# Shaping a minibinder to a helical face of Nek4

The binder covers a largely hydrophobic surface of the serine/threonine-protein kinase Nek4 from teleost fish. A long helix runs through this surface, with charged residues near its ends and a shorter helix and a loop alongside.

Target sequence: MENYHFIRIVGKGSYGEVNLVRHKTDRKQYVVKKLNLTTSSRRERRAAEQEAQLLSQLRHPNIVTYRESWEGDDRKLYIVMGFCEGGDLYQRLKQQKGELLPERQVVEWFVQIAMALQYLHEKRILHRDLKTQNIFLTKTNIIKVGDLGIA

Starting binder, 71 residues: MDEDEIRVTEQALDILFEIAEESGYFDGLSKSEVIDRLIKVIELLISTDGSENYDDLKRILEALKEVKERR

Predicted complex (target, then binder):
């Protein structure tokens, strides 16, 4: 964590706390997921370890980027990944308040999700908890599939 | 067609249907009609986009047609 400036708590993922941070050298924003290894459940530890392992092997425009992961001296697992400024798709849809989305946007989102899932399948990965809460957006409405710790 | 590609496409369609439900998009259309609409728009994208995504779009299009045929 010494290479990062804390900005704010973003919330809670499928495991652990999620914080917004800025890397001191490259000046880019990331989210860091933190899991206390001594107080977490076996399910939470397995999910976090699986997410770090999977994300480190993946490179795709529509999958959340991996930066790094480590176990700290504080007995926490840290996973640093790209920040999706548009938040999750579920909240984005709620912000629409029933107004129609442009058809082009809906189709582009479908295509991007399909391409990400095809890539994961080629890597023999099945996302078992795919829902709009686990799909994220950049500030330019580009899809990023995330929360890969659930299998 | 690979069964896993069909399964992956069905997962993506489930997300699309959730988007439609939450936003009111495709109101009054059956799921089959939504798939038909997707196919038409993707065919247009392929014909008008000299894009680096051409092979991916063709794979998705073939999978959508297979999902439609199985219904």
């Amino acid at each position: 964590m010494e290479n990062y400036h804390f900005i704010r708590i973003v919330g809670k993922g499928s495991y652990g706390e999620v914080n917004l941070v800025r890397h001191k050298t490259d000046r880019k924003q990331y989210v860091v997921k933190k899991l206390n290894l001594t107080t977490s459940s076996r399910r939470e530890r397995r999910a976090a370890e699986q997410e770090a392992q999977l994300l480190s092997q993946l490179r795709h425009p529509n999958i959340v980027t991996y930066r790094e992961s480590w176990e700290g001296d504080d007995r926490k697992l840290y996973i640093v990944m790209g920040f999706c400024e548009g938040g999750d798709l579920y909240q984005r849809l709620k912000q629409q308040k029933g107004e129609l989305l442009p058809e082009r946007q809906v189709v582009e989102w479908f295509v991007q999700i399909a391409m990400a899932l095809q890539y994961l399948h080629e890597k023999r990965i099945l996302h078992r908890d795919l829902k709009t809460q686990n799909i994220f957006l950049t500030k330019t409405n580009i899809i990023k599939v995330g929360d890969l710790g659930i299998a | 067609m690979d069964e896993d590609e069909i399964r992956v496409t069905e997962q993506a369609l489930d997300i699309l249907f959730e988007i439609a439900e939450e936003s009111g998009y495709f109101d009054g259309l059956s799921k089959s009609e939504v798939i038909d609409r997707l196919i038409k728009v993707i065919e247009l994208l392929i014909s008008t986009d000299g894009s680096e995504n051409y092979d991916d779009l063709k794979r998705i299009l073939e999978a959508l047609k297979e999902v439609k045929e199985r219904r």

The binder's first helix lies across target F110, A114 and L117 and reaches the loop from H127 to T132. Its second helix meets target E103, V107, F110 and V111, and its third extends from F110 toward M115 and E122.

All structures and binding effects here are computed, not measured. Each design is made from, and compared with, the best one so far, called the baseline. Substitutions always refer to the binder.

## 1. L13I

L13I scores below the baseline. Either side chain rests against target F110 from the first helix, but binder I19 now loses target V106, and binder I42 loses F110. Isoleucine branches closer to the backbone, which may disturb the neighboring packing.

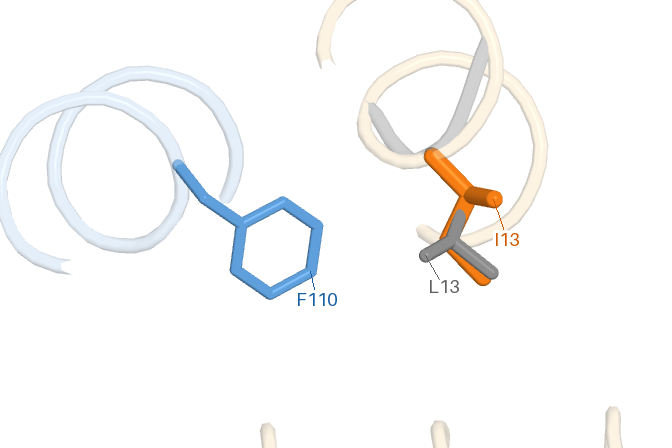
L13I beside target F110, with the old side chain in gray, the new one in orange and target residues in blue. Here and below, any dashes link polar atoms that lie close in one sampled model; some don't hold up in repeat predictions, and the text doesn't count them.

## 2. Q11Y

Q11Y is predicted to weaken binding. In the first helix, glutamine hydrogen-bonds to the backbone of target H127. Tyrosine keeps that bond, adds others to the D129 and L130 backbones, and leans against L117, H127 and L130. However, binder I15, I19 and A23's predecessor in neither case gain from it: I15 loses target K131, I19 loses V106, and S23 loses L101. Although binder F26 gains V106, the ring may be unseating the helix.

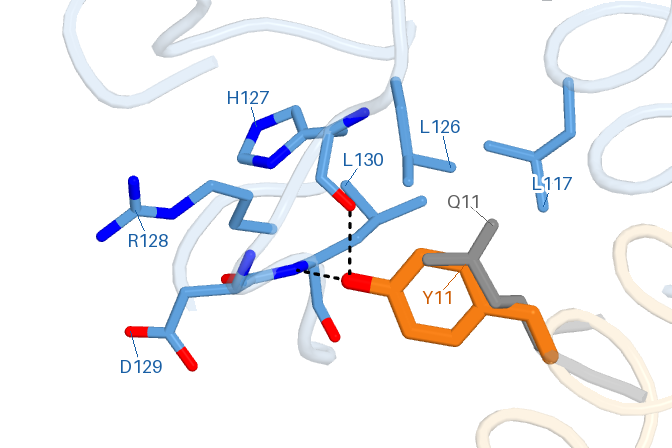
Q11Y with target L117 and residues L126 to L130.

## 3. I15L

I15L gives a poorer predicted binder. Both residues reach from the first helix into a pocket formed by target I113, L130, K131, T132 and I135. Elsewhere, binder F26 gains target V106, while I19 loses it and I60 loses V111. With the pocket partners unchanged, the difference plausibly lies in shape.

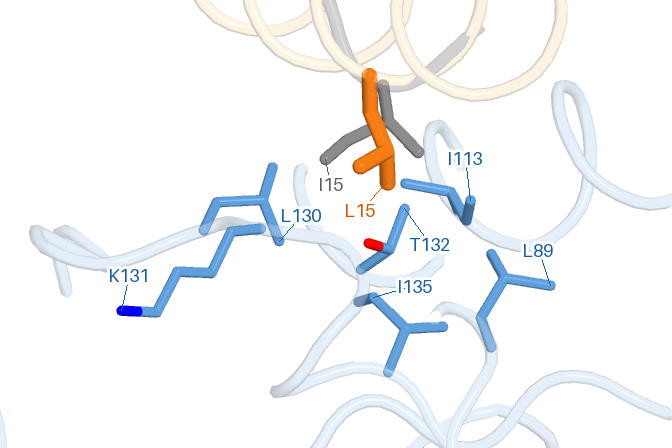
I15L among target L89, I113, L130, K131, T132 and I135.

## 4. I15M

I15M scores far below the baseline. Methionine keeps four pocket partners but misses target I113, and binder I19 and S23 lose target V106 and L101, respectively. Together with the leucine result, this suggests that the pocket suits isoleucine's compact, branched shape.

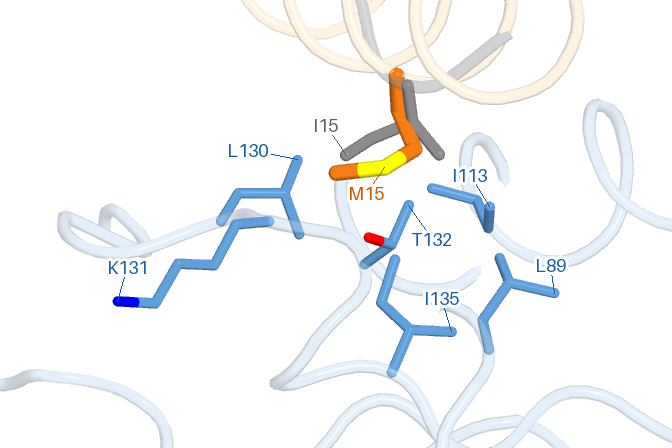
I15M among target L89, I113, L130, K131, T132 and I135.

## 5. I15L and D49E

I15L combined with D49E is predicted to weaken binding. Leucine again keeps the pocket contacts, and target V106 again trades binder I19 for F26. In a binder loop, D49 has no lasting partner on the target, while E49 only grazes target R104. The outcome resembles that of I15L alone, so the longer acid offers no evident rescue.

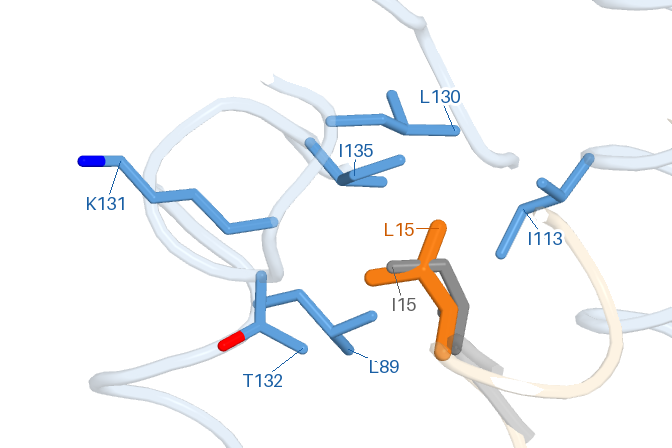
I15L, from the double substitution, among target L89, I113, L130, K131, T132 and I135.

## 6. I42L

I42L scores level with the baseline. On the second helix, isoleucine contacts target F110 and V111, whereas leucine merely brushes V111. Those direct contacts appear dispensable when a similarly sized hydrophobic residue takes the position.

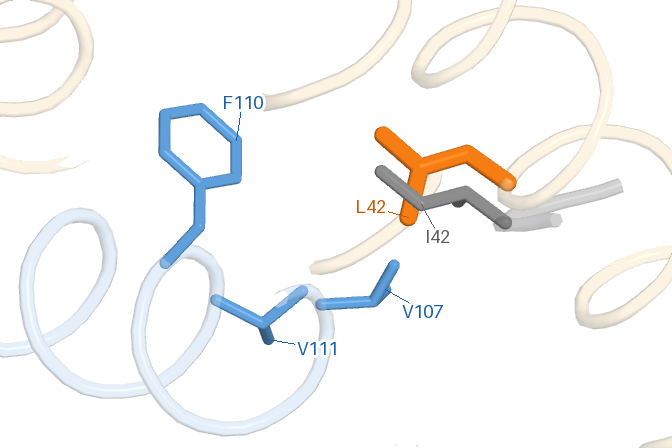
I42L near target V107, F110 and V111.

## 7. L64Q

L64Q is a far poorer predicted binder. Leucine on the third helix lies against target F110. The variant cannot be placed reliably on the target, so its contacts are unknown. A polar amide is probably costly in this greasy environment, whether for the interface or the binder's own fold.

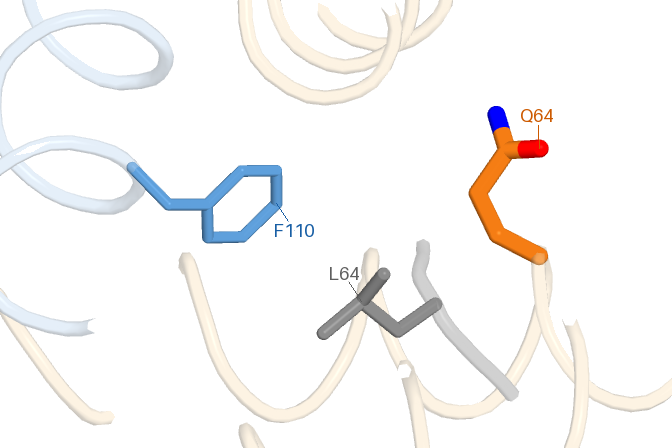
L64Q near target F110, with the variant laid onto the earlier design's pose.

## 8. D14E

D14E leaves predicted binding essentially unchanged. Neither acid makes a persistent target contact from this first-helix position, so keeping the charge and adding a methylene probably matters little.

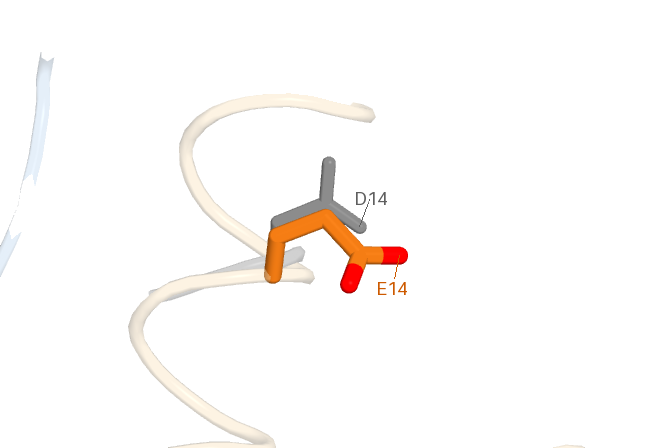
D14E, with no target residue close enough to be drawn.

## 9. I60F

I60F is predicted to weaken binding sharply. Isoleucine on the third helix nestles against target F110, V111 and A114. Phenylalanine exchanges V111 for M115, while binder L38 loses target V107 and I42 loses F110. The ring seems too bulky here and may push the second helix away.

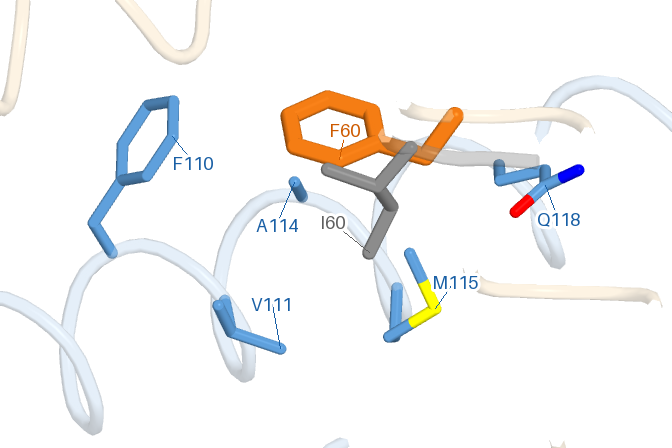
I60F with target F110, V111, A114, M115 and Q118.

## 10. S23A

S23A scores above the baseline and is carried forward. Both residues touch target L101 from the end of the first helix. The contacts do not explain the gain, but alanine favors helices and puts no hydroxyl against the leucine, and either property could help.

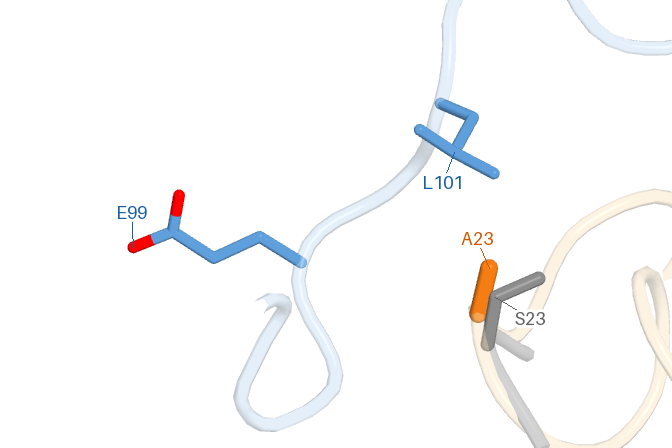
S23A near target E99 and L101.

## 11. N53S

N53S scores below the new baseline. Asparagine, in the loop before the third helix, makes glancing contact with target M115, and the shorter serine loses it. So faint a contact may not be the whole explanation, since asparagine could also help shape the loop.

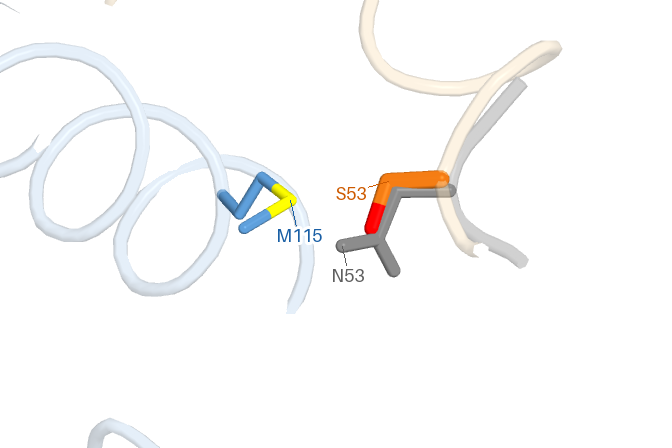
N53S beside target M115.

## 12. L57F

L57F yields a much poorer predicted binder. Both side chains meet target V111 from the third helix, so the contacts leave the drop unexplained. As at position 60, there may be too little room for a rigid ring.

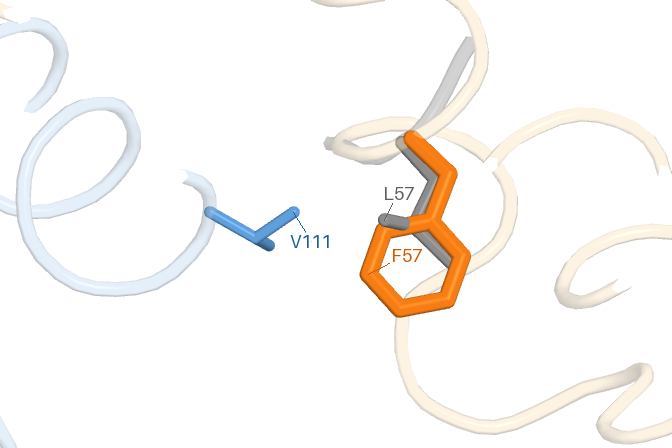
L57F beside target V111.

## 13. V8A

V8A scores about the same as the baseline. Early in the first helix, alanine retains valine's contact with target L117 and adds H121, while binder D2 loses a hydrogen bond to H121. This edge seems to accept either small hydrophobic residue.

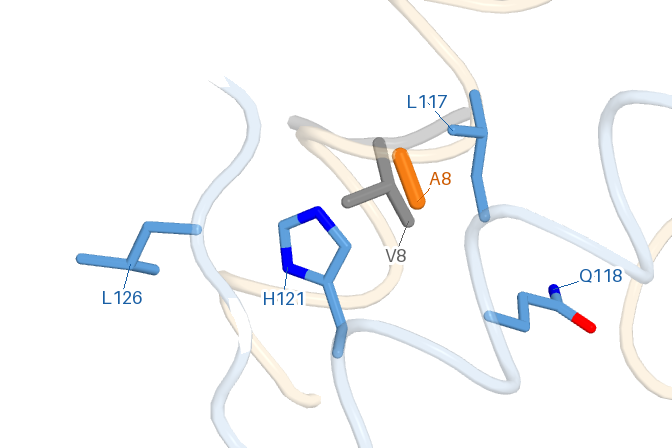
V8A with target L117, Q118, H121 and L126.

## 14. F26Y and G50S

F26Y together with G50S is predicted to strengthen binding, and both enter the baseline. In the loop after the first helix, phenylalanine only skims target E103 and V106. Tyrosine settles against E103 and hydrogen-bonds to it, a natural pairing of hydroxyl and carboxylate. Loop position 50 has no stable target contact before or after. The new bond is a plausible cause, but neither substitution is tested alone.

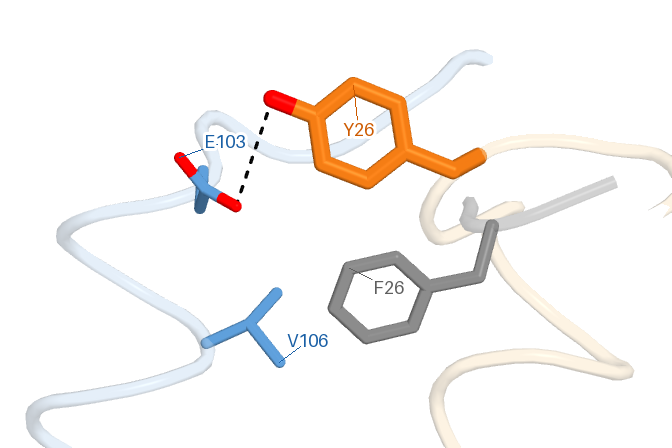
F26Y beside target E103 and V106.

## 15. Y25L

Y25L is a better predicted binder and becomes the baseline. Leucine gives up this loop position's hydrogen bond to target E103 but still touches E103 and V106, and binder I19 gains target W109. With binder Y26 and R37 available to pair with E103, the lost bond may be expendable, and the smaller side chain may let the first helix sit closer.

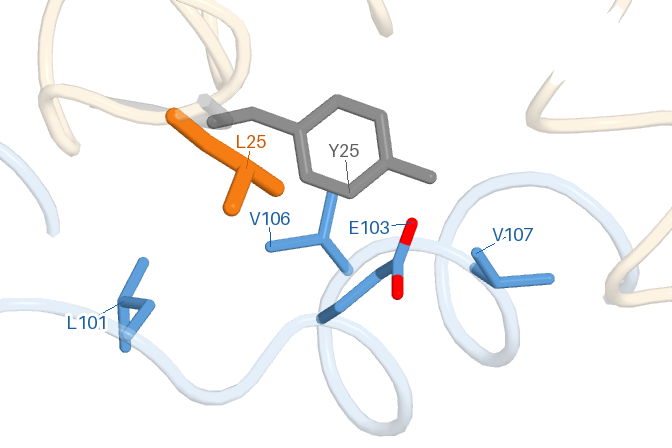
Y25L with target L101, E103, V106 and V107.

## 16. L16W

L16W scores below the baseline. Tryptophan keeps this first-helix position's contact with target F110 and adds V106, including a hydrogen bond to its backbone. Binder Q11 and V41 also gain contacts. However, binder I15 loses target I113 and T132, and E22 loses a salt bridge with target K94. The large indole probably shifts the helix and loosens I15 in its pocket.

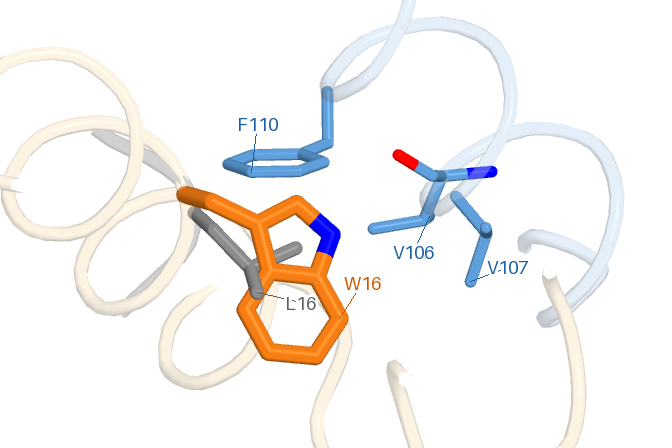
L16W with target V106, V107 and F110.

## 17. I42T

I42T is predicted to weaken binding. Threonine gives up target F110 and V111 and only grazes V107. Binder L38 also loses F110, though L16 gains target V106. Since leucine is tolerated here with little direct contact, the likelier need is hydrophobic bulk that supports neighboring side chains.

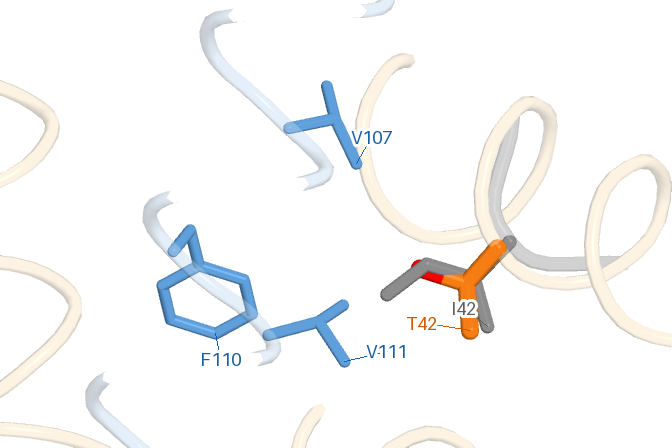
I42T near target V107, F110 and V111.

## What this target favors

The best design is design 15, which carries S23A, Y25L, F26Y and G50S. It scores far above the starting binder, and its interface is predicted with confidence.

Final sequence: MDEDEIRVTEQALDILFEIAEEAGLYDGLSKSEVIDRLIKVIELLISTDSSENYDDLKRILEALKEVKERR

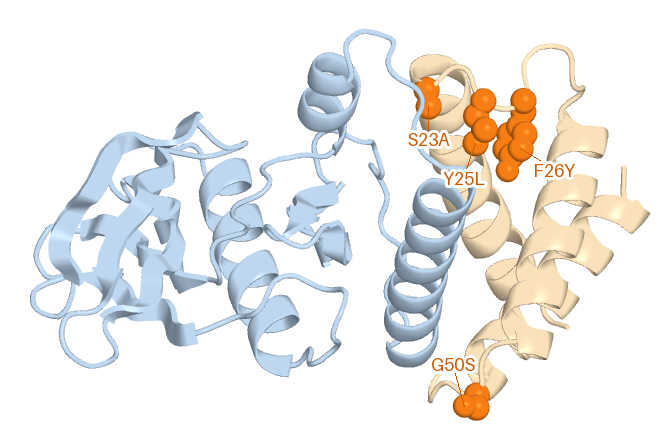
The final complex, with the target in pale blue, the binder in pale orange and side chains that differ from the start as orange spheres.

The predictions favor a close aliphatic fit around target F110, made by binder A12, L13, L16, L38, I42, I60 and L64, with L57 against neighboring V111. Leucine is preferred to the alternatives tried at 13, 16, 57 and 64, and isoleucine at 60, while 42 accepts either. The pocket beside target I113 and I135 favors isoleucine at binder 15.

Toward the rim, the predictions favor alanine at 23 against target L101, leucine at 25 against V106, and asparagine at 53 by M115. Binder Y26, supported only in combination with S50, joins R37 in pairing with target E103. Binder Q11 holds the H127 backbone, and the modelled salt bridges from binder E22 to K94 and R59 to E122 remain untested. Positions 8 and 14 tolerate the conservative changes tried.

The predictions argue against aromatic rings at 11, 16, 57 and 60, polar side chains at 42 and 64, and reshaping I15, even when a substitution brings new contacts of its own.